The target is a bacterial ketosteroid isomerase.

Target sequence: MSVEITPASMEALIRRYFAACNAADYEGLTSCFTPDAVHYFPPGLPEIPWRGADVIARKWIWCVENLGSQWTIEKVLCSSTAPEAVIEWTHWKNKAGTALRGDEWYVFDTGTGLVKEIRAYYASPSDSSVPVSELAEFDYAGRGYHLTSP

Starting binder sequence: MKELIIDLPEDYTLSDLKMALSFNLPGKKVDEYTLIVGDKEKDLSKVKRTPDFKYIVEIDGETYII

Structure prediction before any mutation:
């Protein structure tokens, strides 16, 4: 059994996922994923990748509660020929005043239309003298990116 | 020396601390840090953090106060 997946449906689901992250909404988060979805990360975090909708949801809620996390979507590009998308995001850690820019790829399950895989990639490793890990000499302000946490 | 504010619950685990450090210091080798409390190495999972007490950690050759 399959569902129709379109650029519009993929973007809508990704934006719903980020809204659920920002709200620390467990039911909202798990509703975005297949039960066995996997979130991949660059090396450095303990206990990665995150396997399962429940794990993904609980880990993001942990980030909101313990780091003051909020996320903004900067750009969304969705494929017109495959159930895949890529976005640019910013992860704001408000308790420490740090931020990380990055991108991530999405693969959607054709049976349900839900996210089954995320592959996250980060801007270059943090220079410990600056709180934001981002691209060098890139005009975020002129390109309309968020410059501060919501 | 740099200050990184980590506001974890009193009952935090070492895994919680590693996760907080990794998300705030992306690209650092968190598993290789040494925690110093006063002048001694400590396992943070066994030492409760008080509101006024800061920790000194060395991560990937750099020293932080948390």
């Amino acid at each position: 059994m399959s569902v129709e997946i379109t650029p519009a449906s993929m973007e809508a689901l990704i934006r719903r996922y980020f809204a659920a992250c920002n709200a620390a909404d467990y039911e909202g988060l798990t509703s975005c994923f297949t039960p066995d979805a996997v979130h991949y990360f660059p090396p450095g975090l303990p206990e990665i990748p995150w396997r399962g909708a429940d794990v993904i949801a609980r880990k993001w809620i942990w980030c909101v509660e313990n780091l003051g996390s909020q996320w903004t979507i900067e750009k969304v590009l969705c494929s017109s020929t495959a159930p895949e998308a890529v976005i640019e995001w910013t992860h704001w850690k408000n308790k420490a005043g740090t931020a990380l820019r990055g991108d991530e790829w999405y693969v959607f399950d054709t049976g349900t239309g839900l996210v089954k895989e995320i592959r996250a990639y980060y801007a270059s490793p943090s220079d410990s003298s600056v709180p934001v890990s981002e691209l060098a000499e890139f005009d975020y302000a002129g390109r309309g990116y968020h410059l501060t946490s919501p | 020396m740099k200050e990184l504010i980590i506001d974890l619950p009193e009952d935090y685990t070492l895994s919680d601390l590693k996760m907080a450090l990794s998300f705030n210091l992306p690209g650092k080798k968190v598993d290789e840090y040494t925690l110093i409390v006063g002048d001694k190495e400590k396992d943070l999972s066994k030492v409760k953090r008080t509101p006024d007490f800061k920790y000194i950690v060395e991560i990937d050759g750099e020293t932080y106060i948390i």

Every structure and every change in binding described here is a computed prediction, and none has been measured.

What happens when the binder takes p.Ile5Thr, p.Leu8Thr, p.Met19Gln and p.Glu62Gln? Its Ile5 grazes target Lys95 and Ala96, Leu8 rests on target Trp62 and Asn66, Met19 meets target Pro46, Lys59 and Trp62, and Glu62 hydrogen-bonds to target Ser128.

The design scores below its parent sequence, the starting binder, and cannot be placed reliably on the target. Making positions 8 and 19 polar may weaken the greasy cover over the target's tryptophan.

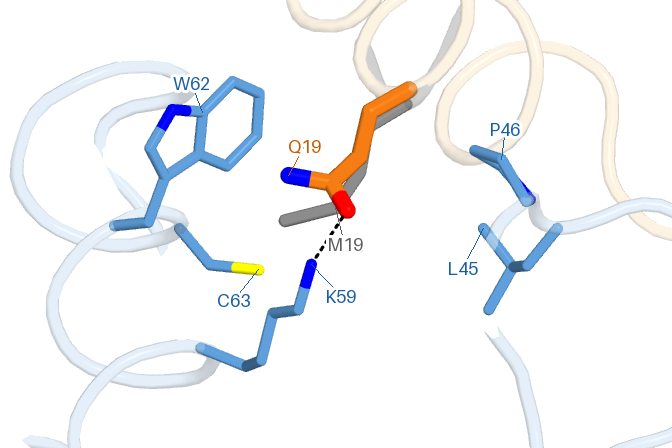
The p.Met19Gln swap near target Pro46, Lys59 and Trp62, with the old side chain gray, the new one orange and target residues blue. These views use one predicted model apiece and draw its polar contacts as dashes; the discussion ignores those that don't recur across predictions.

How does the parent sequence respond to p.Ile5Tyr, p.Asp16Val, p.Lys18Trp and p.Ser22Thr? Binder Ile5 is peripheral. Along the binder's helix, Asp16 hydrogen-bonds to target Trp62, Lys18 leans on target Pro46, and Ser22 hydrogen-bonds to the target's Gly44 backbone.

The calculation disfavors this design and finds no dependable binding arrangement. Valine cannot supply aspartate's hydrogen bond, and both valine and threonine branch close to the backbone, which may unsettle the helix.

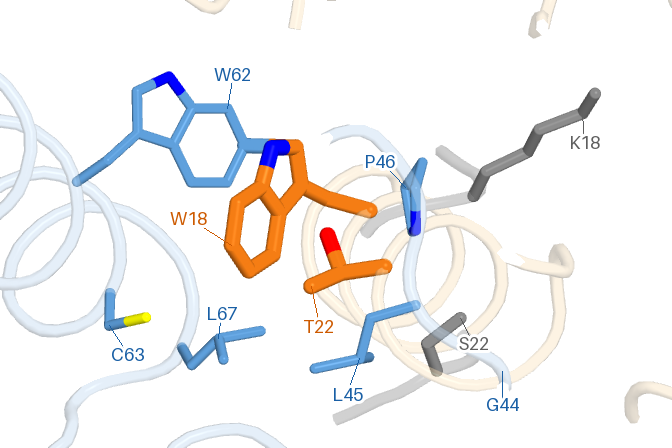
The p.Ser22Thr and p.Lys18Trp swaps beside target Gly44, Leu45 and Pro46.

What about pairing p.Ile5Thr with p.Asn24Gln, where the binder's helical Asn24 touches target Lys93 and hydrogen-bonds to target Thr98?

This is a poorer predicted binder, with an uncertain placement. Glutamine carries the same amide farther out and might overshoot its partner, though the two swaps are not separated.

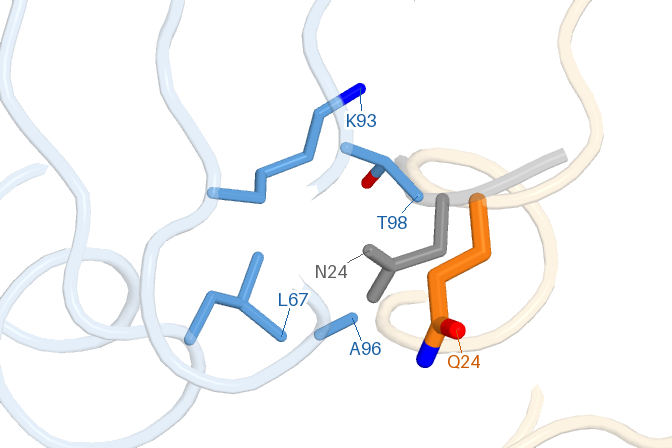
The p.Asn24Gln swap near target Lys93 and Thr98.

What comes of p.Ser15Leu, p.Phe23Val, p.Pro26Leu and p.Lys28Leu? Binder Ser15 hydrogen-bonds to target Glu47, and Phe23 nestles among target Leu45, Trp50, Trp60, Cys63, Leu67 and His91. In the following binder loop, Pro26 contacts target Leu100 and Lys28 skims target Ser128.

The design scores below the parent sequence, and no trustworthy complex emerges. Valine is probably too small for phenylalanine's largely hydrophobic pocket, but the other swaps may contribute.

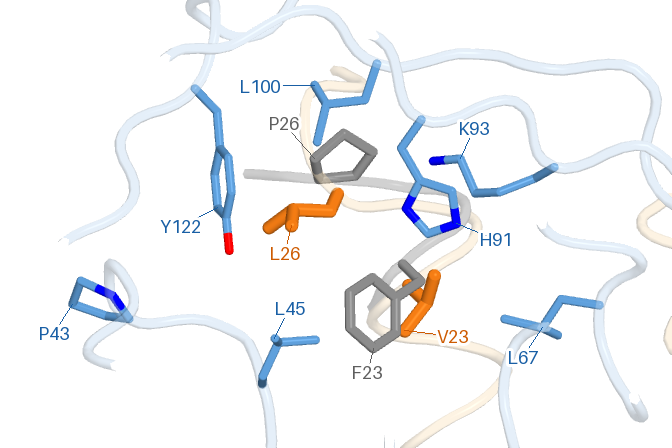
The p.Phe23Val and p.Pro26Leu swaps among target Leu45, Leu67, His91 and Leu100.

How do p.Lys18Tyr and p.Met19Arg fare, replacing helix residues that both lie against target Pro46?

They are disfavored, and the binder's position is unresolved. One possible reason is that arginine brings a positive charge near target Lys59, where methionine is neutral.

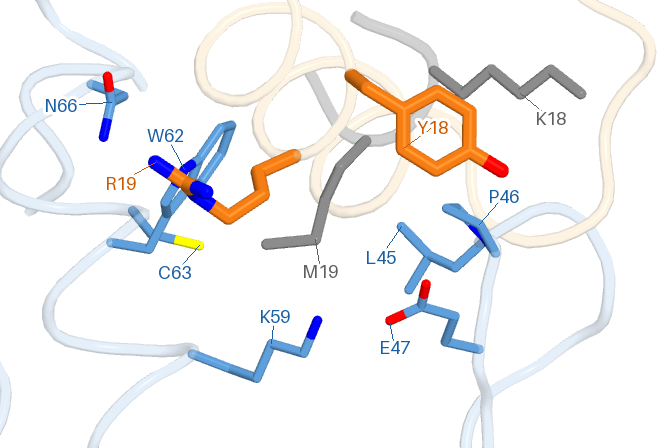
The p.Met19Arg and p.Lys18Tyr swaps, overlaid on the parent's pose, near target Pro46, Lys59 and Trp62.

What follows from p.Ile5Trp, p.Ala20Ile, p.Ser22Leu and p.Asn24Glu? Binder Ile5 is peripheral, Ala20 brushes target Trp62 and Leu67, and Ser22 and Asn24 hydrogen-bond to target Gly44 and Thr98, respectively.

The result is a poorer predicted binder without a convincing docking arrangement. Leucine lacks serine's hydroxyl, and the added bulk may crowd the helix against the target.

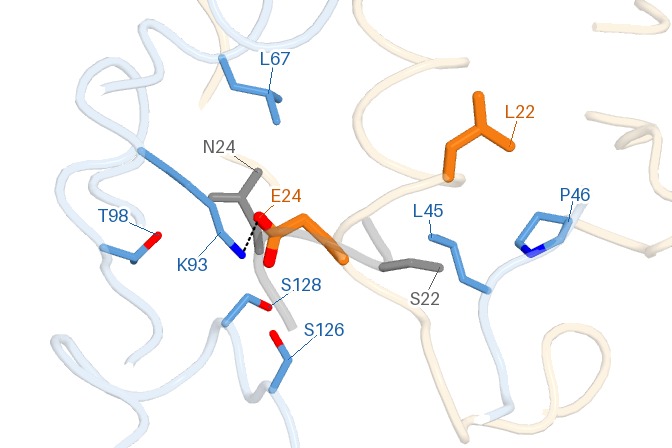
The p.Asn24Glu and p.Ser22Leu swaps near target Leu45, Lys93 and Thr98.

What do p.Pro26Gln and p.Phe53Tyr do? The binder's Pro26 rests on target Leu100, while its strand residue Phe53 has no lasting target contact.

This design scores above the parent sequence and replaces it. Binder Gln26 reaches target Leu45 and Tyr122 as well as Leu100, and Tyr53 settles against target Pro43 and Gly44. Binder Gly27, Lys28 and Asp31 gain hydrogen bonds to target Ser124, Val130 and Ser128, respectively, although some contacts with target Trp62 and Glu47 lapse. Removing proline's rigid ring may let the loop fit better, but neither swap is tested alone.

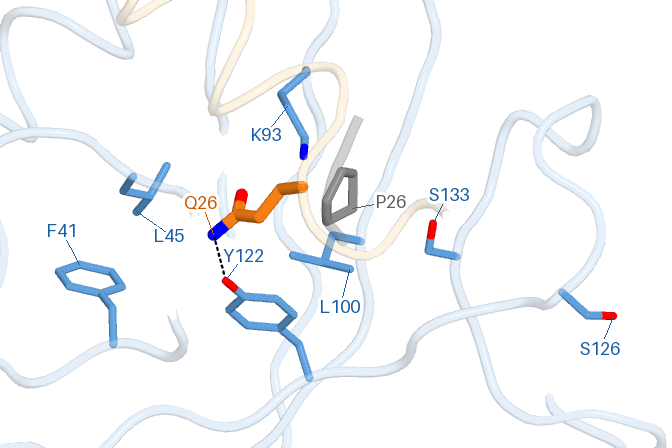
The p.Pro26Gln swap beside target Leu45, Leu100 and Tyr122.

Where do p.Ser15Thr, p.Lys28Arg, p.Lys29Glu and p.Lys54Asp lead? Binder Lys28 hydrogen-bonds to the target's Val130 backbone and Lys29 touches target Ser126, while binder Ser15 and Lys54 have no steady partners.

The calculation favors this design, which becomes the parent sequence. Binder Thr15 lies against target Pro46 and Glu47, and Arg28 keeps the backbone bond while reaching target Pro125 and Ser128. Neither new acidic residue holds a contact. Elsewhere, binder Met1 meets target Pro131 and packing on target Trp62 returns, while binder Lys2, Gly27 and Asp31 lose contacts. Threonine's methyl and arginine's broad tip plausibly add packing surface.

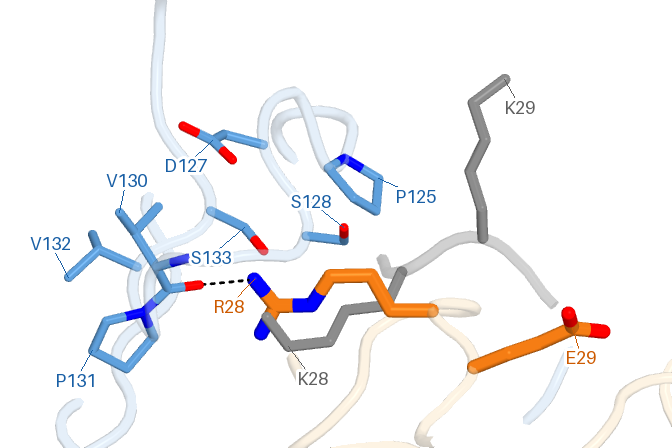
The p.Lys28Arg and p.Lys29Glu swaps near target Pro125, Ser128 and Val130.

What is the effect of p.Leu8Phe, p.Pro9Gln, p.Ser22Ala and p.Gln26Arg? Binder Leu8 touches target Trp62, Pro9 grazes target Asn66, Ser22 bonds to target Gly44, and Gln26 lies on target Leu100 and Tyr122.

The design is a poorer predicted binder. Its Phe8 adds contact with target Asn66, Gln9 engages target Glu65 and Asn66, and Arg26 keeps glutamine's partners. Binder Ala22 still touches target Leu45 but loses the hydrogen bond, a loss that may outweigh the gains.

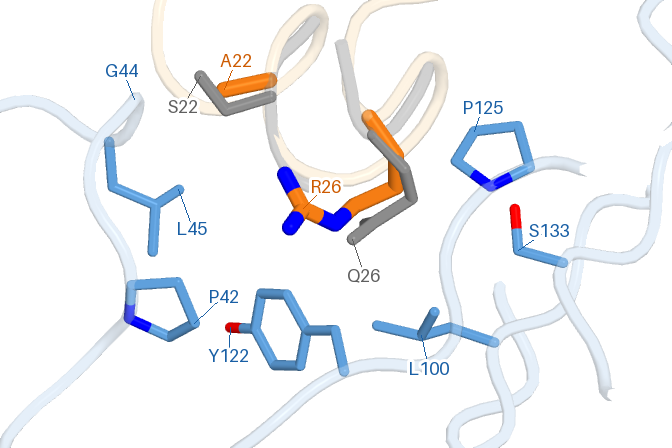
The p.Gln26Arg and p.Ser22Ala swaps near target Gly44, Leu45, Leu100 and Tyr122.

How do the strand swaps p.Ile5Thr and p.Tyr55Phe play out? Binder Ile5 only brushes target Ala96, and Tyr55 has no persistent target contact.

The design scores above the parent sequence, and both swaps carry forward. Neither residue gains a contact, but binder Arg28 adds hydrogen bonds to the backbone of target Ala99 and Pro131, and binder Arg49 bonds to that of target Gly44. The effect appears indirect, and local contacts do not explain it. Since p.Ile5Thr also appears in earlier, disfavored designs, a group's outcome is no verdict on each member.

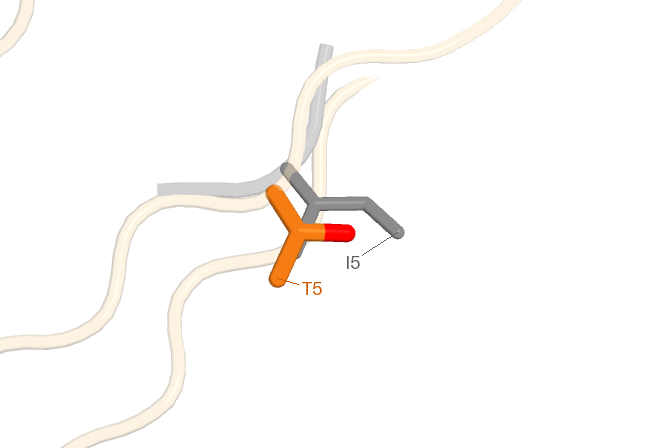
The p.Ile5Thr swap, with no target residue near enough to draw.

What if the helix takes p.Asp16Trp, p.Met19Tyr, p.Ser22Phe and p.Asn24Thr? Binder Asp16, Ser22 and Asn24 hydrogen-bond to target Trp62, Gly44 and Thr98, respectively, and binder Met19 fits among target Pro46, Trp50, Lys59 and Trp62.

This design falls far below the parent sequence and has no reliable placement. Large rings probably crowd a closely fitted face while removing its hydrogen bonds.

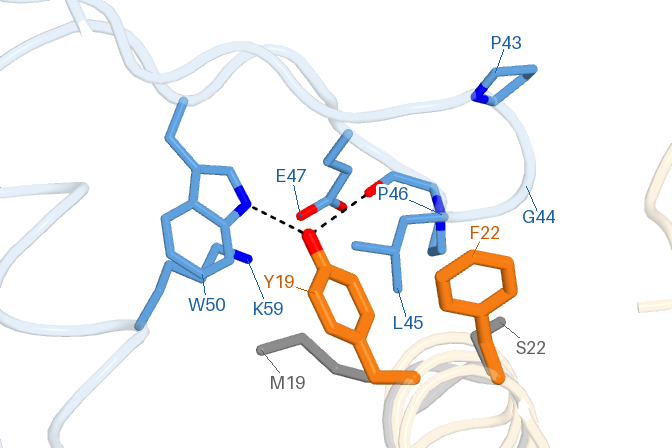
The p.Met19Tyr and p.Ser22Phe swaps near target Gly44, Pro46, Trp50 and Lys59.

What results from p.Thr5Ile, p.Gln26Pro, p.Arg28Gly and p.Glu29Pro? Binder Thr5 and Glu29 skim target Ala96 and Ser128, Gln26 contacts target Leu100, and Arg28 engages target Ala99 and Val130 through Ser133.

The calculation disfavors the combination. Binder Ile5 remains marginal, Pro26 makes only glancing contact, and Gly28 holds nothing, though the Pro29 backbone bonds to target Ser128. Binder Met1 also releases target Thr98, Ser129 and Pro131. Losing arginine's network is a likely contributor.

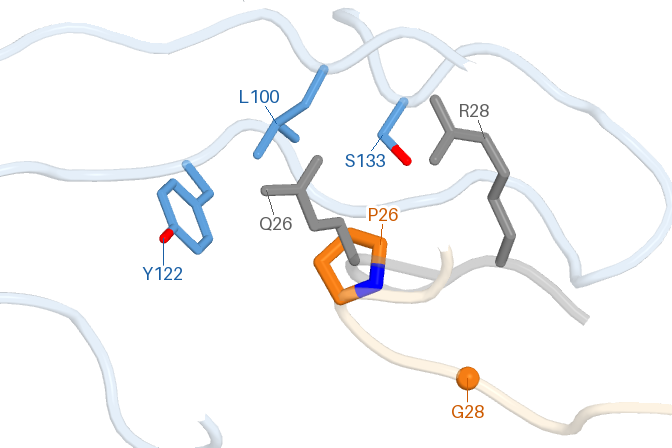
The p.Arg28Gly and p.Gln26Pro swaps near target Leu100, Tyr122 and Ser133, with the parent overlaid on the new pose.

How does a design with p.Met1Tyr, p.Leu8Arg, p.Lys18Glu and p.Glu29Gln compare? Binder Met1 rests on target Thr98 and Pro131, Leu8 on target Trp62 and Lys18 on target Pro46, while Glu29 grazes target Ser128.

It is a much poorer predicted binder, and its position is uncertain. A charge replacing leucine, or a stiff ring replacing flexible methionine, could disrupt the packing.

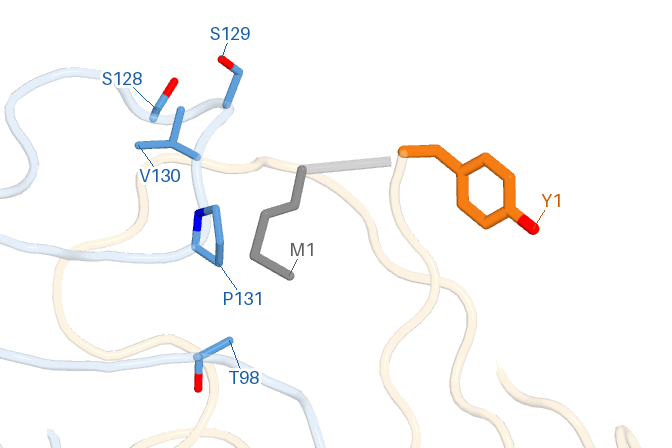
The p.Met1Tyr swap, overlaid on the parent's pose, near target Thr98, Ser129 and Pro131.

And what of p.Leu4Phe and p.Asp7Glu in the binder's first strand, where Leu4 lightly touches target Ala96 and Asp7 target Asn66?

The pair is strongly disfavored. Binder Phe4 now lies on target Thr98, Glu7 stays marginal, and Gln26 regains target Tyr122, but binder Met1 loses its packing and its backbone bond to target Ser129. The new ring may displace the methionine.

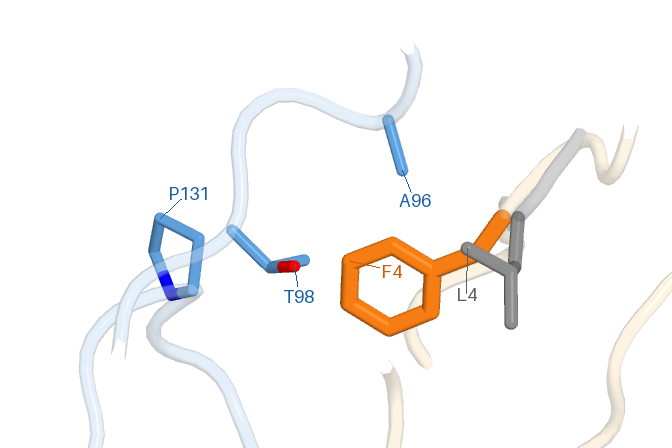
The p.Leu4Phe swap beside target Ala96, Thr98 and Pro131.

What happens with p.Phe23Glu and p.Arg49Asp? Binder Phe23 occupies the pocket lined by target Trp50 and Trp60, and strand residue Arg49 bonds to the target's Gly44 backbone.

The design scores far below the parent sequence, with no credible complex. Burying a charge in that pocket should be costly, and aspartate cannot donate a hydrogen bond as arginine does.

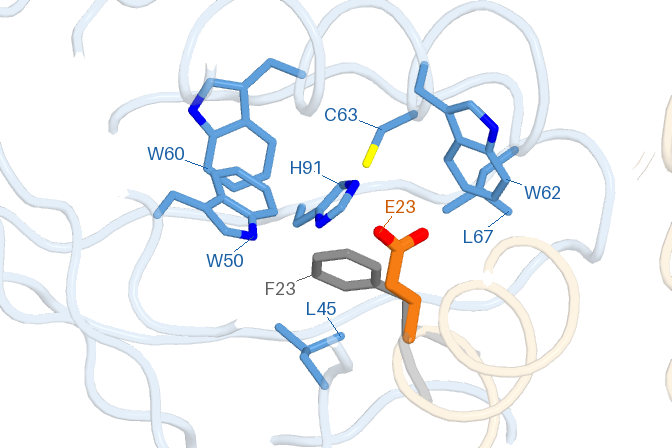
The p.Phe23Glu swap, overlaid on the parent's pose, among target Leu45, Trp50, Trp60 and His91.

What about p.Asp16Glu and p.Tyr53Phe, where binder Asp16 bonds to target Trp62 and binder Tyr53 covers target Pro43 and Gly44?

Predicted binding is about the same, so the parent sequence stays. Both replacements keep their contacts, suggesting that either acid serves at position 16 and that the ring at 53 needs no hydroxyl.

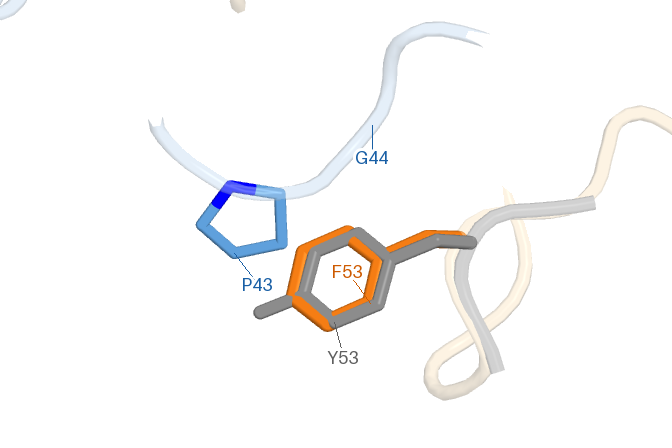
The p.Tyr53Phe swap beside target Pro43 and Gly44.

How do the loop swaps p.Pro9Ala and p.Arg28Pro turn out? Binder Pro9 skims target Asn66, while Arg28 hydrogen-bonds to target Ala99, Val130, Pro131 and Ser133.

The calculation heavily disfavors them. Binder Ala9 keeps the faint contact, but Pro28 has no stable partner and Met1 again loses its hold. Like glycine, proline lacks arginine's reach and side-chain donors, which probably explains much of the drop.

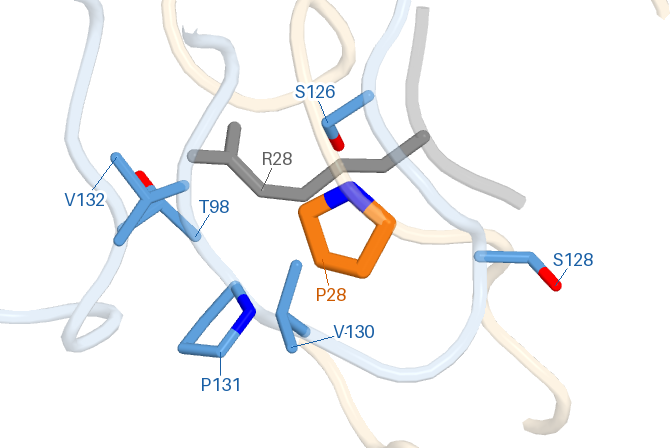
The p.Arg28Pro swap near target Val130, Pro131 and Val132, with the parent overlaid on the new pose.

What do p.Phe23Val and p.Arg49Val bring, replacing the binder's pocket-filling ring and an arginine bonded to target Gly44?

They give a far poorer predicted binder that cannot be positioned with confidence. Hydrophobic character without sufficient size seems inadequate at position 23, although the loss of binder Arg49 may share the blame.

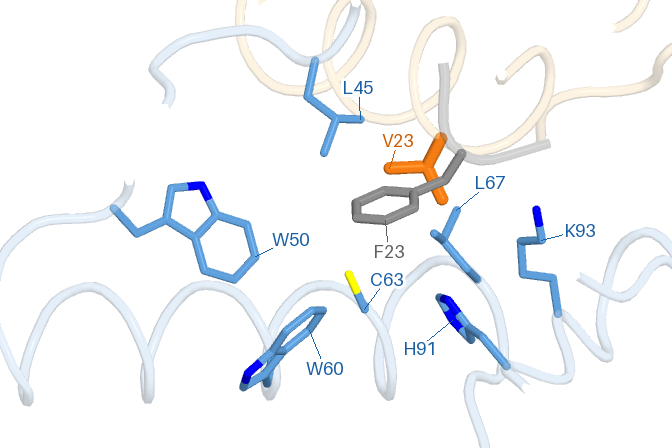
The p.Phe23Val swap among target Leu45, Trp50, Trp60 and Leu67.

The best design overall carries p.Ile5Thr, p.Ser15Thr, p.Pro26Gln, p.Lys28Arg, p.Lys29Glu, p.Phe53Tyr, p.Lys54Asp and p.Tyr55Phe. It is a far better predicted binder than the start, with a confidently modelled interface.

Final binder sequence: MKELTIDLPEDYTLTDLKMALSFNLQGREVDEYTLIVGDKEKDLSKVKRTPDYDFIVEIDGETYII

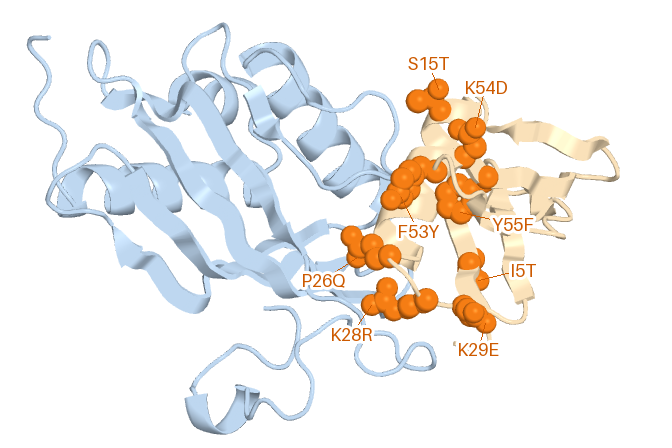
The whole final complex, with the target pale blue, the binder pale orange and side chains that differ from the start as orange spheres.

Against this target, the predictions favor a binder helix that fills the hydrophobic pocket with an aromatic Phe23, supported by nonpolar Met19 and the strand's Leu8 against target Trp62. Around these, they favor an acid at binder position 16, small hydrogen-bonding side chains at 22 and 24, and Thr15 and Lys18 against target Pro46.

Beyond the helix, they favor binder Gln26 on target Leu100, a long hydrogen-bond donor in Arg28, and room for Met1 beside target Pro131. Binder Arg49 and an aromatic ring at 53 complete the interface at target Gly44. With the caution that every swap is tested in company, the predictions argue against shrinking or charging position 23, crowding the helix, removing the hydroxyl at 22, making 8 or 19 polar, adding a ring at 4, or putting glycine or proline at 28.